# Substitutions in a minibinder against an enterobacterial isochorismatase

## The starting design and its site

The starting design is a helical minibinder of 77 residues, modelled against a largely helical surface of the isochorismatase of siderophore biosynthesis from Enterobacterales. All structures and binding effects described here are computed predictions, not experimental measurements.

Target sequence: MDRHAEVSVFKAEELKSQLLEKFGMSDAEFDEHENLFDYGLDSVDVMALIGQLQTRGVQVSFVDMVREPTFGAWRKLIDAPH

Starting binder sequence: SRDEKIAAIARKILKKKADELREKLKKYPDFTDEQKIMAGGVFILKALVAEGLITSVETIARLGGRLVEISREVLNQ

Modelled complex:
């Protein structure tokens, strides 16, 4: 049985796809420990992402997002119990 | 204190860039006023980290509220 094909909530993989597309990177080039601001993310981008997460039921604050601005850290925030 | 020096630098940075930030925020007409203020806070924090003025998670947690206050004061001018 392959993975179920259900798409139900905003997930970390969708976030990663948006970041890869924004930065023009392949998955192999992307470092989940790299500072996303060094990749070129700006403050308005962060607020837009927070807004997307909140409309999908993922509650994060800008302090949490900027505390460790890496995909690895943001994945943990998205995956945490709400 | 070091925190007050950082706060003063934060205010100076945002005052210089406030009009540019407001222009960028026009791309998001559905942002509430509070979301715009939070964007200013993130902008300041990003700049302070890039300058090496904030290097620890503890400092981010301690100053985050102050940076939002600075953003509110400057962007509401």
């Amino acid at each position: 049985m392959d993975r179920h094909a259900e798409v139900s909530v905003f997930k970390a993989e969708e976030l990663k796809s948006q970041l890869l597309e924004k930065f023009g990177m392949s998955d192999a080039e992307f470092d989940e420990h790299e500072n996303l601001f060094d990749y070129g993310l700006d403050s308005v981008d962060v607020m837009a992402l927070i807004g997307q997460l909140q409309t999908r039921g993922v509650q994060v604050s800008f302090v949490d997002m900027v505390r460790e601005p890496t995909f690895g850290a943001w994945r943990k925030l998205i995956d945490a119990p709400h | 204190s070091r925190d007050e020096k950082i706060a003063a630098i934060a205010r100076k940075i945002l005052k210089k860039k406030a009009d540019e930030l407001r222009e960028k925020l026009k791309k998001y007409p559905d942002f509430t006023d509070e979301q715009k203020i939070m964007a200013g806070g993130v902008f300041i924090l990003k700049a302070l980290v890039a300058e090496g003025l904030i290097t620890s998670v503890e400092t981010i947690a301690r100053l985050g509220g102050r940076l939002v206050e600075i953003s509110r004061e400057v962007l509401n001018q």

Binder helix 2 runs across the site. Its Gln35, Met38 and Ala39 meet target Met47, with Met38 also reaching target Phe62. Binder Val42 lies against target Ser43, Val46 and Phe62, and binder Leu45 against target Val66. Binder Lys46 rests on target Phe37 and hydrogen-bonds to the backbone of target Leu41.

On one flank, binder Leu25 in helix 1 and the loop residues Tyr28 and Phe31 together cover target Val44, Met47 and Ala48. On the other, Val57, Ile60 and Val68 of binder helix 3 cover target Phe62, Val63 and Arg67. Each step makes substitutions in the running best binder and is compared with it.

## The nonpolar patches around target Met47 and Phe62

Step 1, Gln35→Val, ranks lower than the starting design. Glutamine lies along target Met47, whereas the valine variant cannot be placed confidently on the target. A shorter, β-branched side chain may lack the reach, and it is also less suited to a helix.

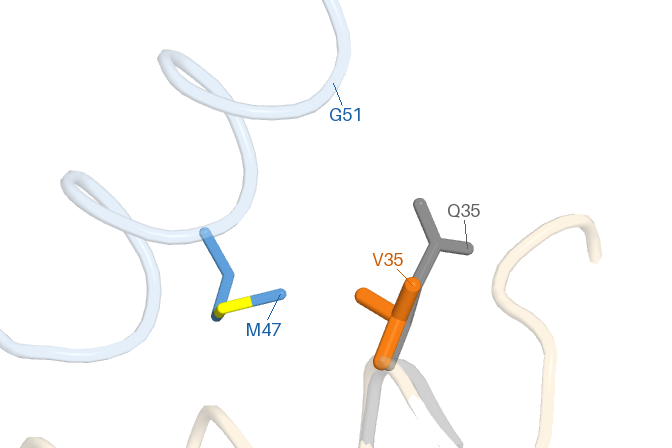
Gln35→Val near target Met47 and Gly51, with the variant laid onto the earlier pose, the old side chain gray, the new one orange and target residues blue. The close-ups each come from a single predicted structure, whose polar contacts are dashed; only those that persist from model to model count as bonds in the text.

In step 2, Val68→Tyr is expected to reduce affinity. Valine gives helix 3 a compact nonpolar contact with target Phe62, and no reliable binding arrangement emerges with tyrosine. The larger ring may not fit beside the target's own.

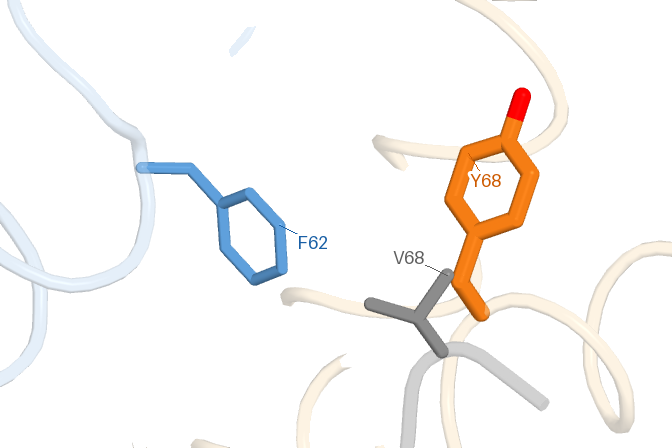
Val68→Tyr beside target Phe62.

Step 3, Phe31→Pro, gives a poorer predicted binder. The loop phenylalanine spans target Met47 and Ala48. The variant's placement is uncertain, but proline offers much less nonpolar surface and restricts the backbone, either of which could matter.

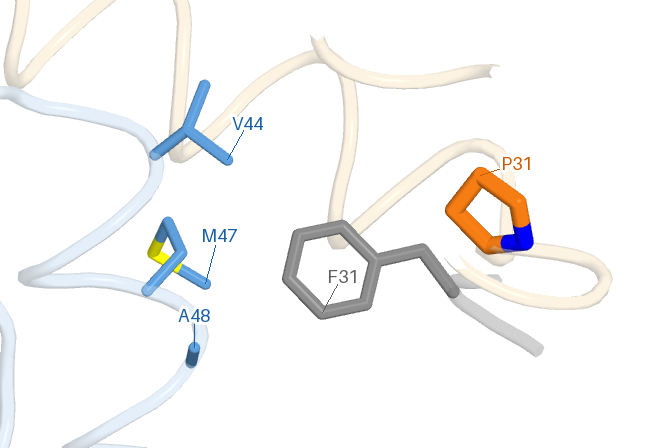
Phe31→Pro, superimposed on the earlier pose, with target Val44, Met47 and Ala48.

Leu45→Glu, in step 4, is expected to hurt. Leucine in helix 2 contacts target Val66, while the glutamate variant has no dependable pose. A likely cost is that of bringing a carboxylate out of water and against a hydrophobic side chain.

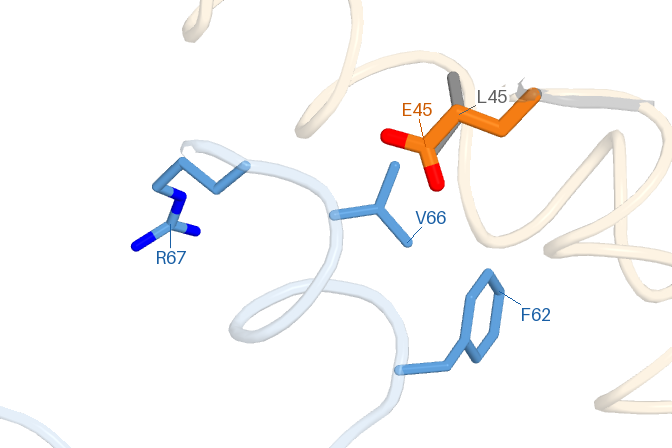
Leu45→Glu, overlaid on the earlier pose, with target Phe62, Val66 and Arg67.

Step 5, Phe31→Ile, ranks worse, so the starting design remains the running best. Whether isoleucine keeps the contacts with target Met47 and Ala48 is unclear, because the complex is poorly defined. Together with the proline result, this suggests that hydrophobicity alone is insufficient and that the ring's reach or flat shape matters.

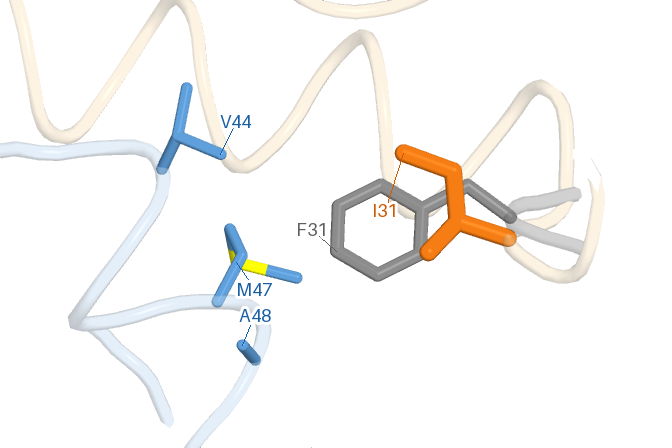
Phe31→Ile, laid onto the earlier pose, with target Val44, Met47 and Ala48.

## Binder helix 2 and its flanks

Step 6 combines Met38→Glu, Val49→Gln and Val57→Pro, and ranks higher. Glu38 keeps methionine's contacts with target Met47 and Phe62, presumably through its methylene groups. Gln49 in helix 2 grazes target Phe37 and Val66, where valine had no steady contact, and Pro57 takes over valine's place against target Arg67.

Elsewhere, binder Lys24 now meets target Val44, and binder Val42 meets target Met47. The gain may reflect a broader fit, but it cannot be assigned to one substitution. All three are carried forward.

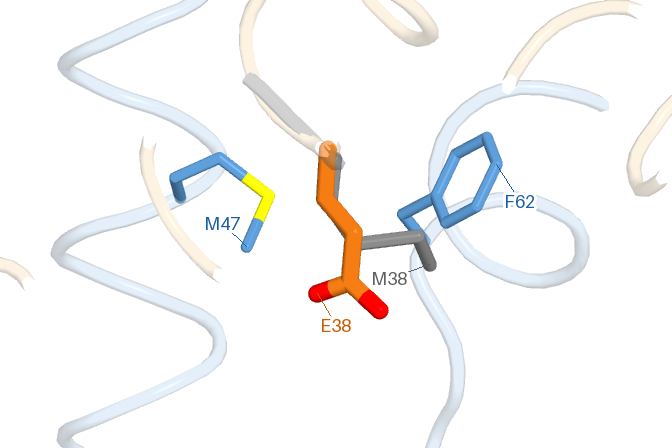
Met38→Glu with target Met47 and Phe62.

Step 7 combines Ala7→Leu, Glu38→Ala and Ile60→Thr, and ranks lower. In the running best, Ala7 in helix 1 has no steady target contact, Glu38 lies against target Met47 and Phe62, and binder Ile60 only brushes target Val63, Val66 and Arg67. The variant is not docked with confidence. Shortening residue 38 could remove useful packing, although this step does not separate the three effects.

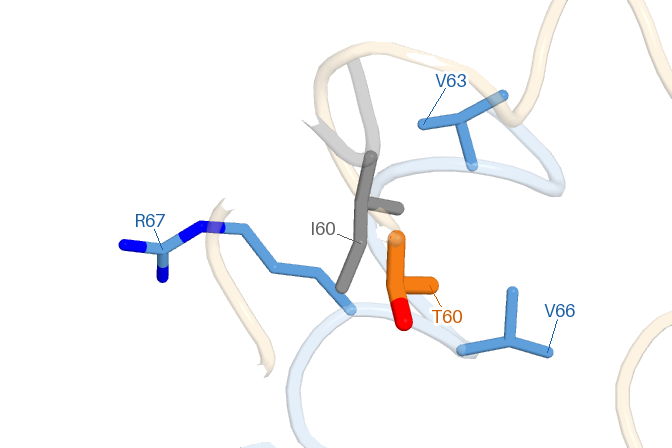
Ile60→Thr with target Val63, Val66 and Arg67.

In step 8, Ile60→Thr alone is expected to enhance affinity and joins the running best. Threonine settles against target Val66 and Arg67, where isoleucine made only glancing contact. A smaller, partly polar side chain may fit better beside the arginine. The loss in step 7 therefore seems to involve Ala7→Leu, Glu38→Ala or both.

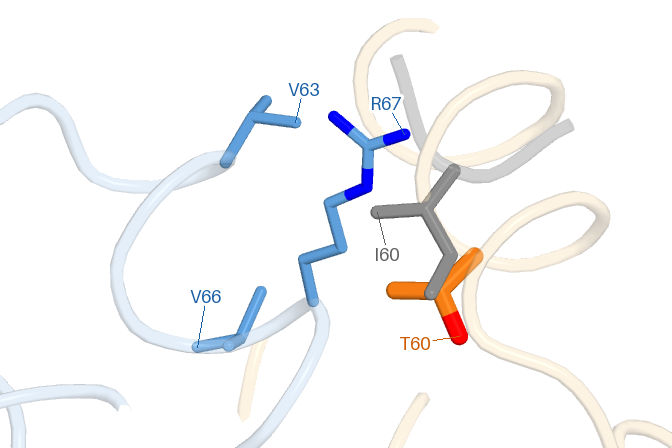
Ile60→Thr facing target Val63, Val66 and Arg67.

With Tyr28→Gly, Gln35→Leu and Lys46→Gly, step 9 yields a far poorer predicted binder. Tyr28 had covered target Val44 and Ala48, binder Gln35 had met target Met47, and binder Lys46 had engaged target Phe37 and the Leu41 backbone. No trustworthy pose remains. The glycines remove side chains and loosen the backbone, a plausible cause, but the leucine may also contribute.

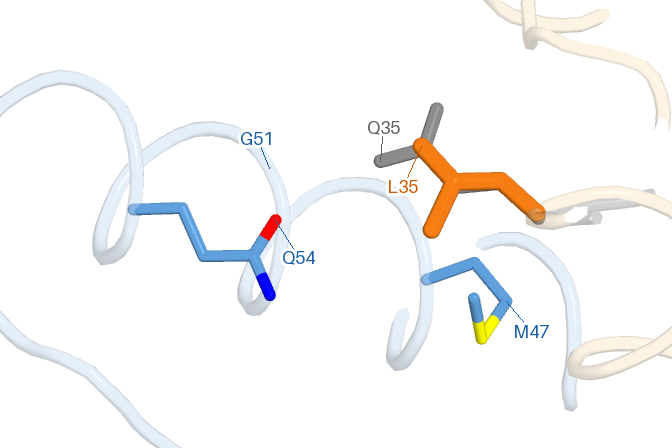
Gln35→Leu near target Met47, Gly51 and Gln54.

## Binder helix 3 opposite target Phe62, Val63 and Val66

Step 10, Gly64→Ile, ranks far higher and becomes the running best. Glycine scarcely reaches target Phe62, whereas isoleucine sits against target Phe62, Val63 and Val66. It appears to fill a vacant space over this hydrophobic patch, and replacing glycine may also steady helix 3. Binder Phe31 gains contact with target Val44, while binder Ala39 and Thr60 lose their packing against target Met47 and Val66, respectively.

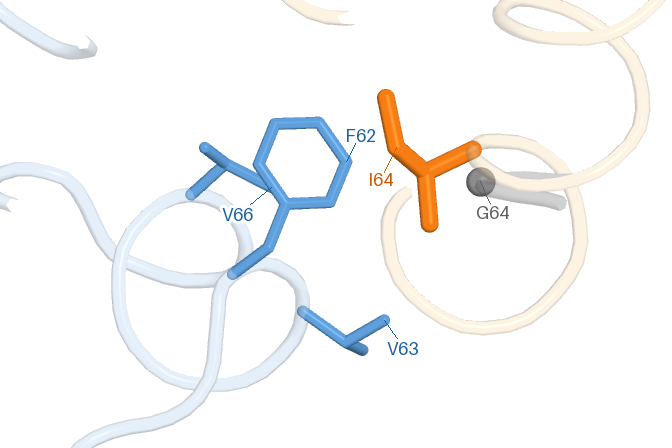
Gly64→Ile with target Phe62, Val63 and Val66.

Ile64→Leu, in step 11, ranks about the same, and isoleucine stays. Leucine covers the same target residues, while target Val66 gains contact with binder Val42 and loses it with binder Leu45. The patch seems to favor aliphatic bulk without requiring a particular branching pattern.

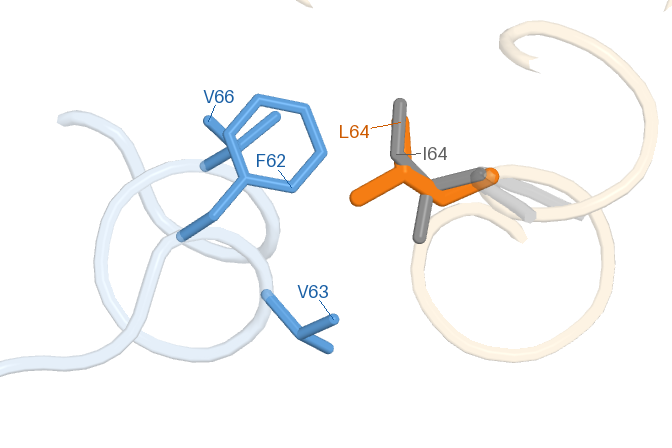
Ile64→Leu with target Phe62, Val63 and Val66.

## The surface from target Phe37 to Met47

Step 12 brings together Lys24→Met, Gln35→Leu and Ala39→Glu, and is expected to reduce affinity sharply. In the running best, Lys24 of helix 1 forms a salt bridge with target Asp42 and touches target Val44. Binder Gln35 meets target Met47, and binder Ala39 makes a backbone hydrogen bond to target Ser43.

The variant's position on the target is unresolved. Methionine cannot keep the salt bridge, and glutamate may crowd the close approach at residue 39. Gln35→Leu also appears in step 9, but neither step isolates it.

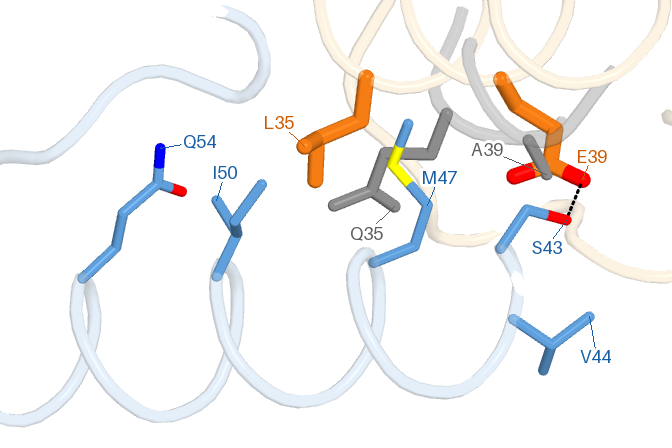
Gln35→Leu and Ala39→Glu with target Ser43, Val44, Met47, Ile50 and Gln54.

In step 13, Tyr28→Met leaves predicted affinity essentially unchanged and is not retained. Both side chains rest on target Val44, so this loop contact appears to need nonpolar surface more than a ring or hydroxyl group.

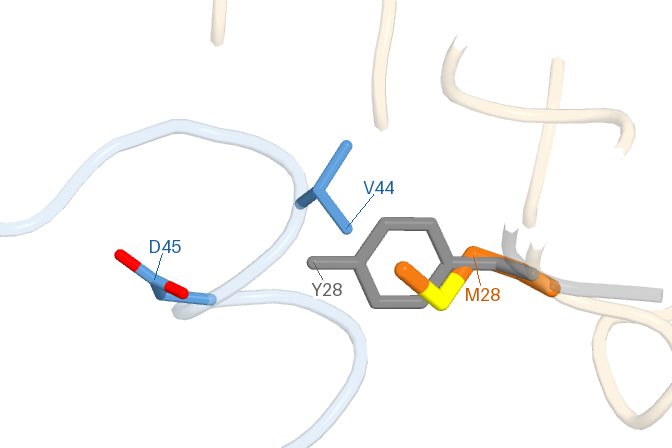
Tyr28→Met beside target Val44 and Asp45.

Step 14, Glu38→Tyr, ranks about level with the running best, which keeps glutamate. Tyrosine preserves the contacts with target Met47 and Phe62, suggesting that the negative charge is dispensable. Binder Thr60 regains target Val66, while binder Pro57 loses contact with target Glu68.

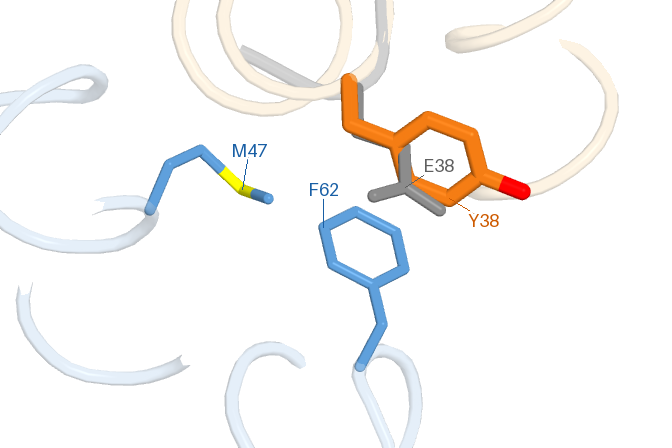
Glu38→Tyr with target Met47 and Phe62.

Step 15 combines Lys24→Tyr, Phe43→Asp and Lys46→Ile, and is expected neither to help nor to hurt appreciably. Tyr24 replaces the salt bridge to target Asp42 with a hydrogen bond and packing, and still touches target Val44. Binder residue 43, in helix 2, only skims target Ser43 in either form.

Binder Ile46 gives up the hydrogen bond to target Leu41 but keeps target Phe37 and adds target Asp42, while binder Leu45 loses target Val66. New contacts may offset those lost, though the individual effects are unknown. The set is not carried forward.

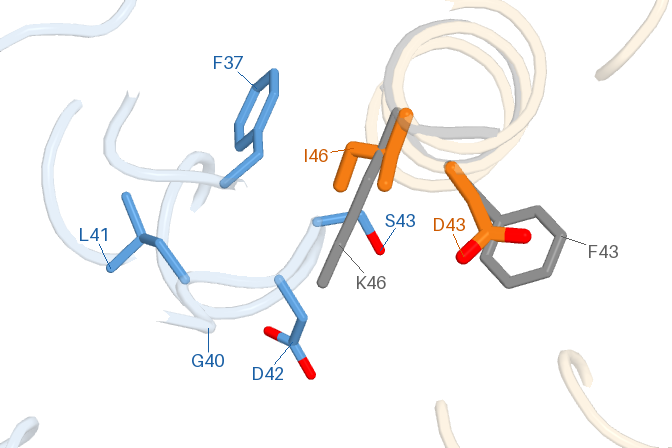
Lys46→Ile and Phe43→Asp with target Phe37, Gly40, Leu41, Asp42 and Ser43.

Glu38→Leu, in step 16, gives a comparable predicted binder, and the running best stands. Leucine meets target Met47 and Phe62, as methionine, glutamate and tyrosine do. Enough length to reach both seems more important here than any one chemistry.

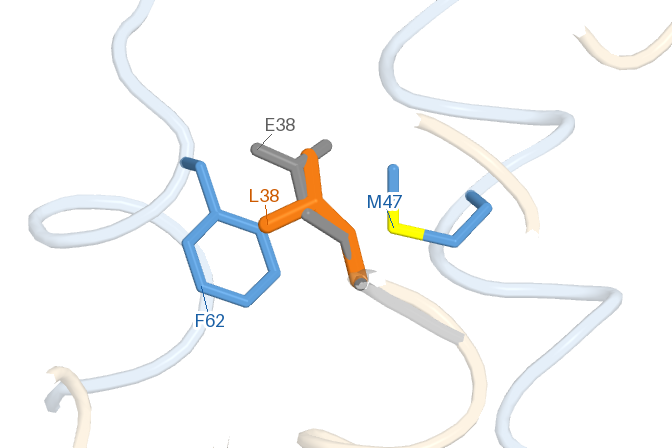
Glu38→Leu with target Met47 and Phe62.

## The interface as a whole

The best design overall is that of step 10. It carries Met38→Glu, Val49→Gln, Val57→Pro, Ile60→Thr and Gly64→Ile, ranks far higher than the start and has a confidently predicted interface.

Final binder sequence: SRDEKIAAIARKILKKKADELREKLKKYPDFTDEQKIEAGGVFILKALQAEGLITSPETTARLIGRLVEISREVLNQ

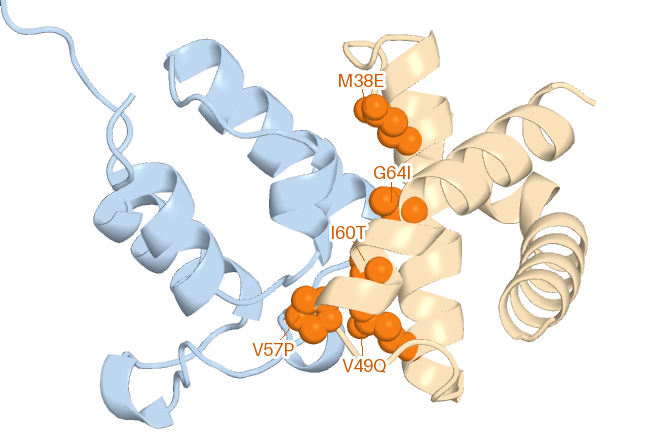
The final complex, with the target pale blue, the binder pale orange and the side chains that differ from the start as orange spheres.

The predictions favor a binder that covers the hydrophobic patch at target Phe62, Val63 and Val66 with aliphatic side chains. Isoleucine or leucine at binder position 64 has the clearest support, alongside a compact Val68 and a nonpolar Leu45. Binder Val42, never varied, sits centrally against target Phe37, Ser43, Val46 and Phe62. Beside target Arg67, threonine is preferred to isoleucine at binder position 60.

Around target Val44 and Met47, the favored binder residues are an aromatic Phe31 and Gln35. There is more latitude at position 28, which accepts tyrosine or methionine, and at 38, which accepts glutamate, tyrosine or leucine. At the rim, binder Lys24 pairs with target Asp42, binder Gln49 and Lys46 hydrogen-bond to target Asn35 and Leu41, respectively, and binder Pro57 meets target Arg67 and Glu68. None of these rim positions is tested alone.

The predictions disfavor glycine at binder position 64, tyrosine at 68, glutamate at 45, valine at 35, and proline or isoleucine at 31. Glycine at 28 or 46, leucine at 35, alanine at 38 and glutamate at 39 also warrant caution, although the evidence against them comes only from combined substitutions.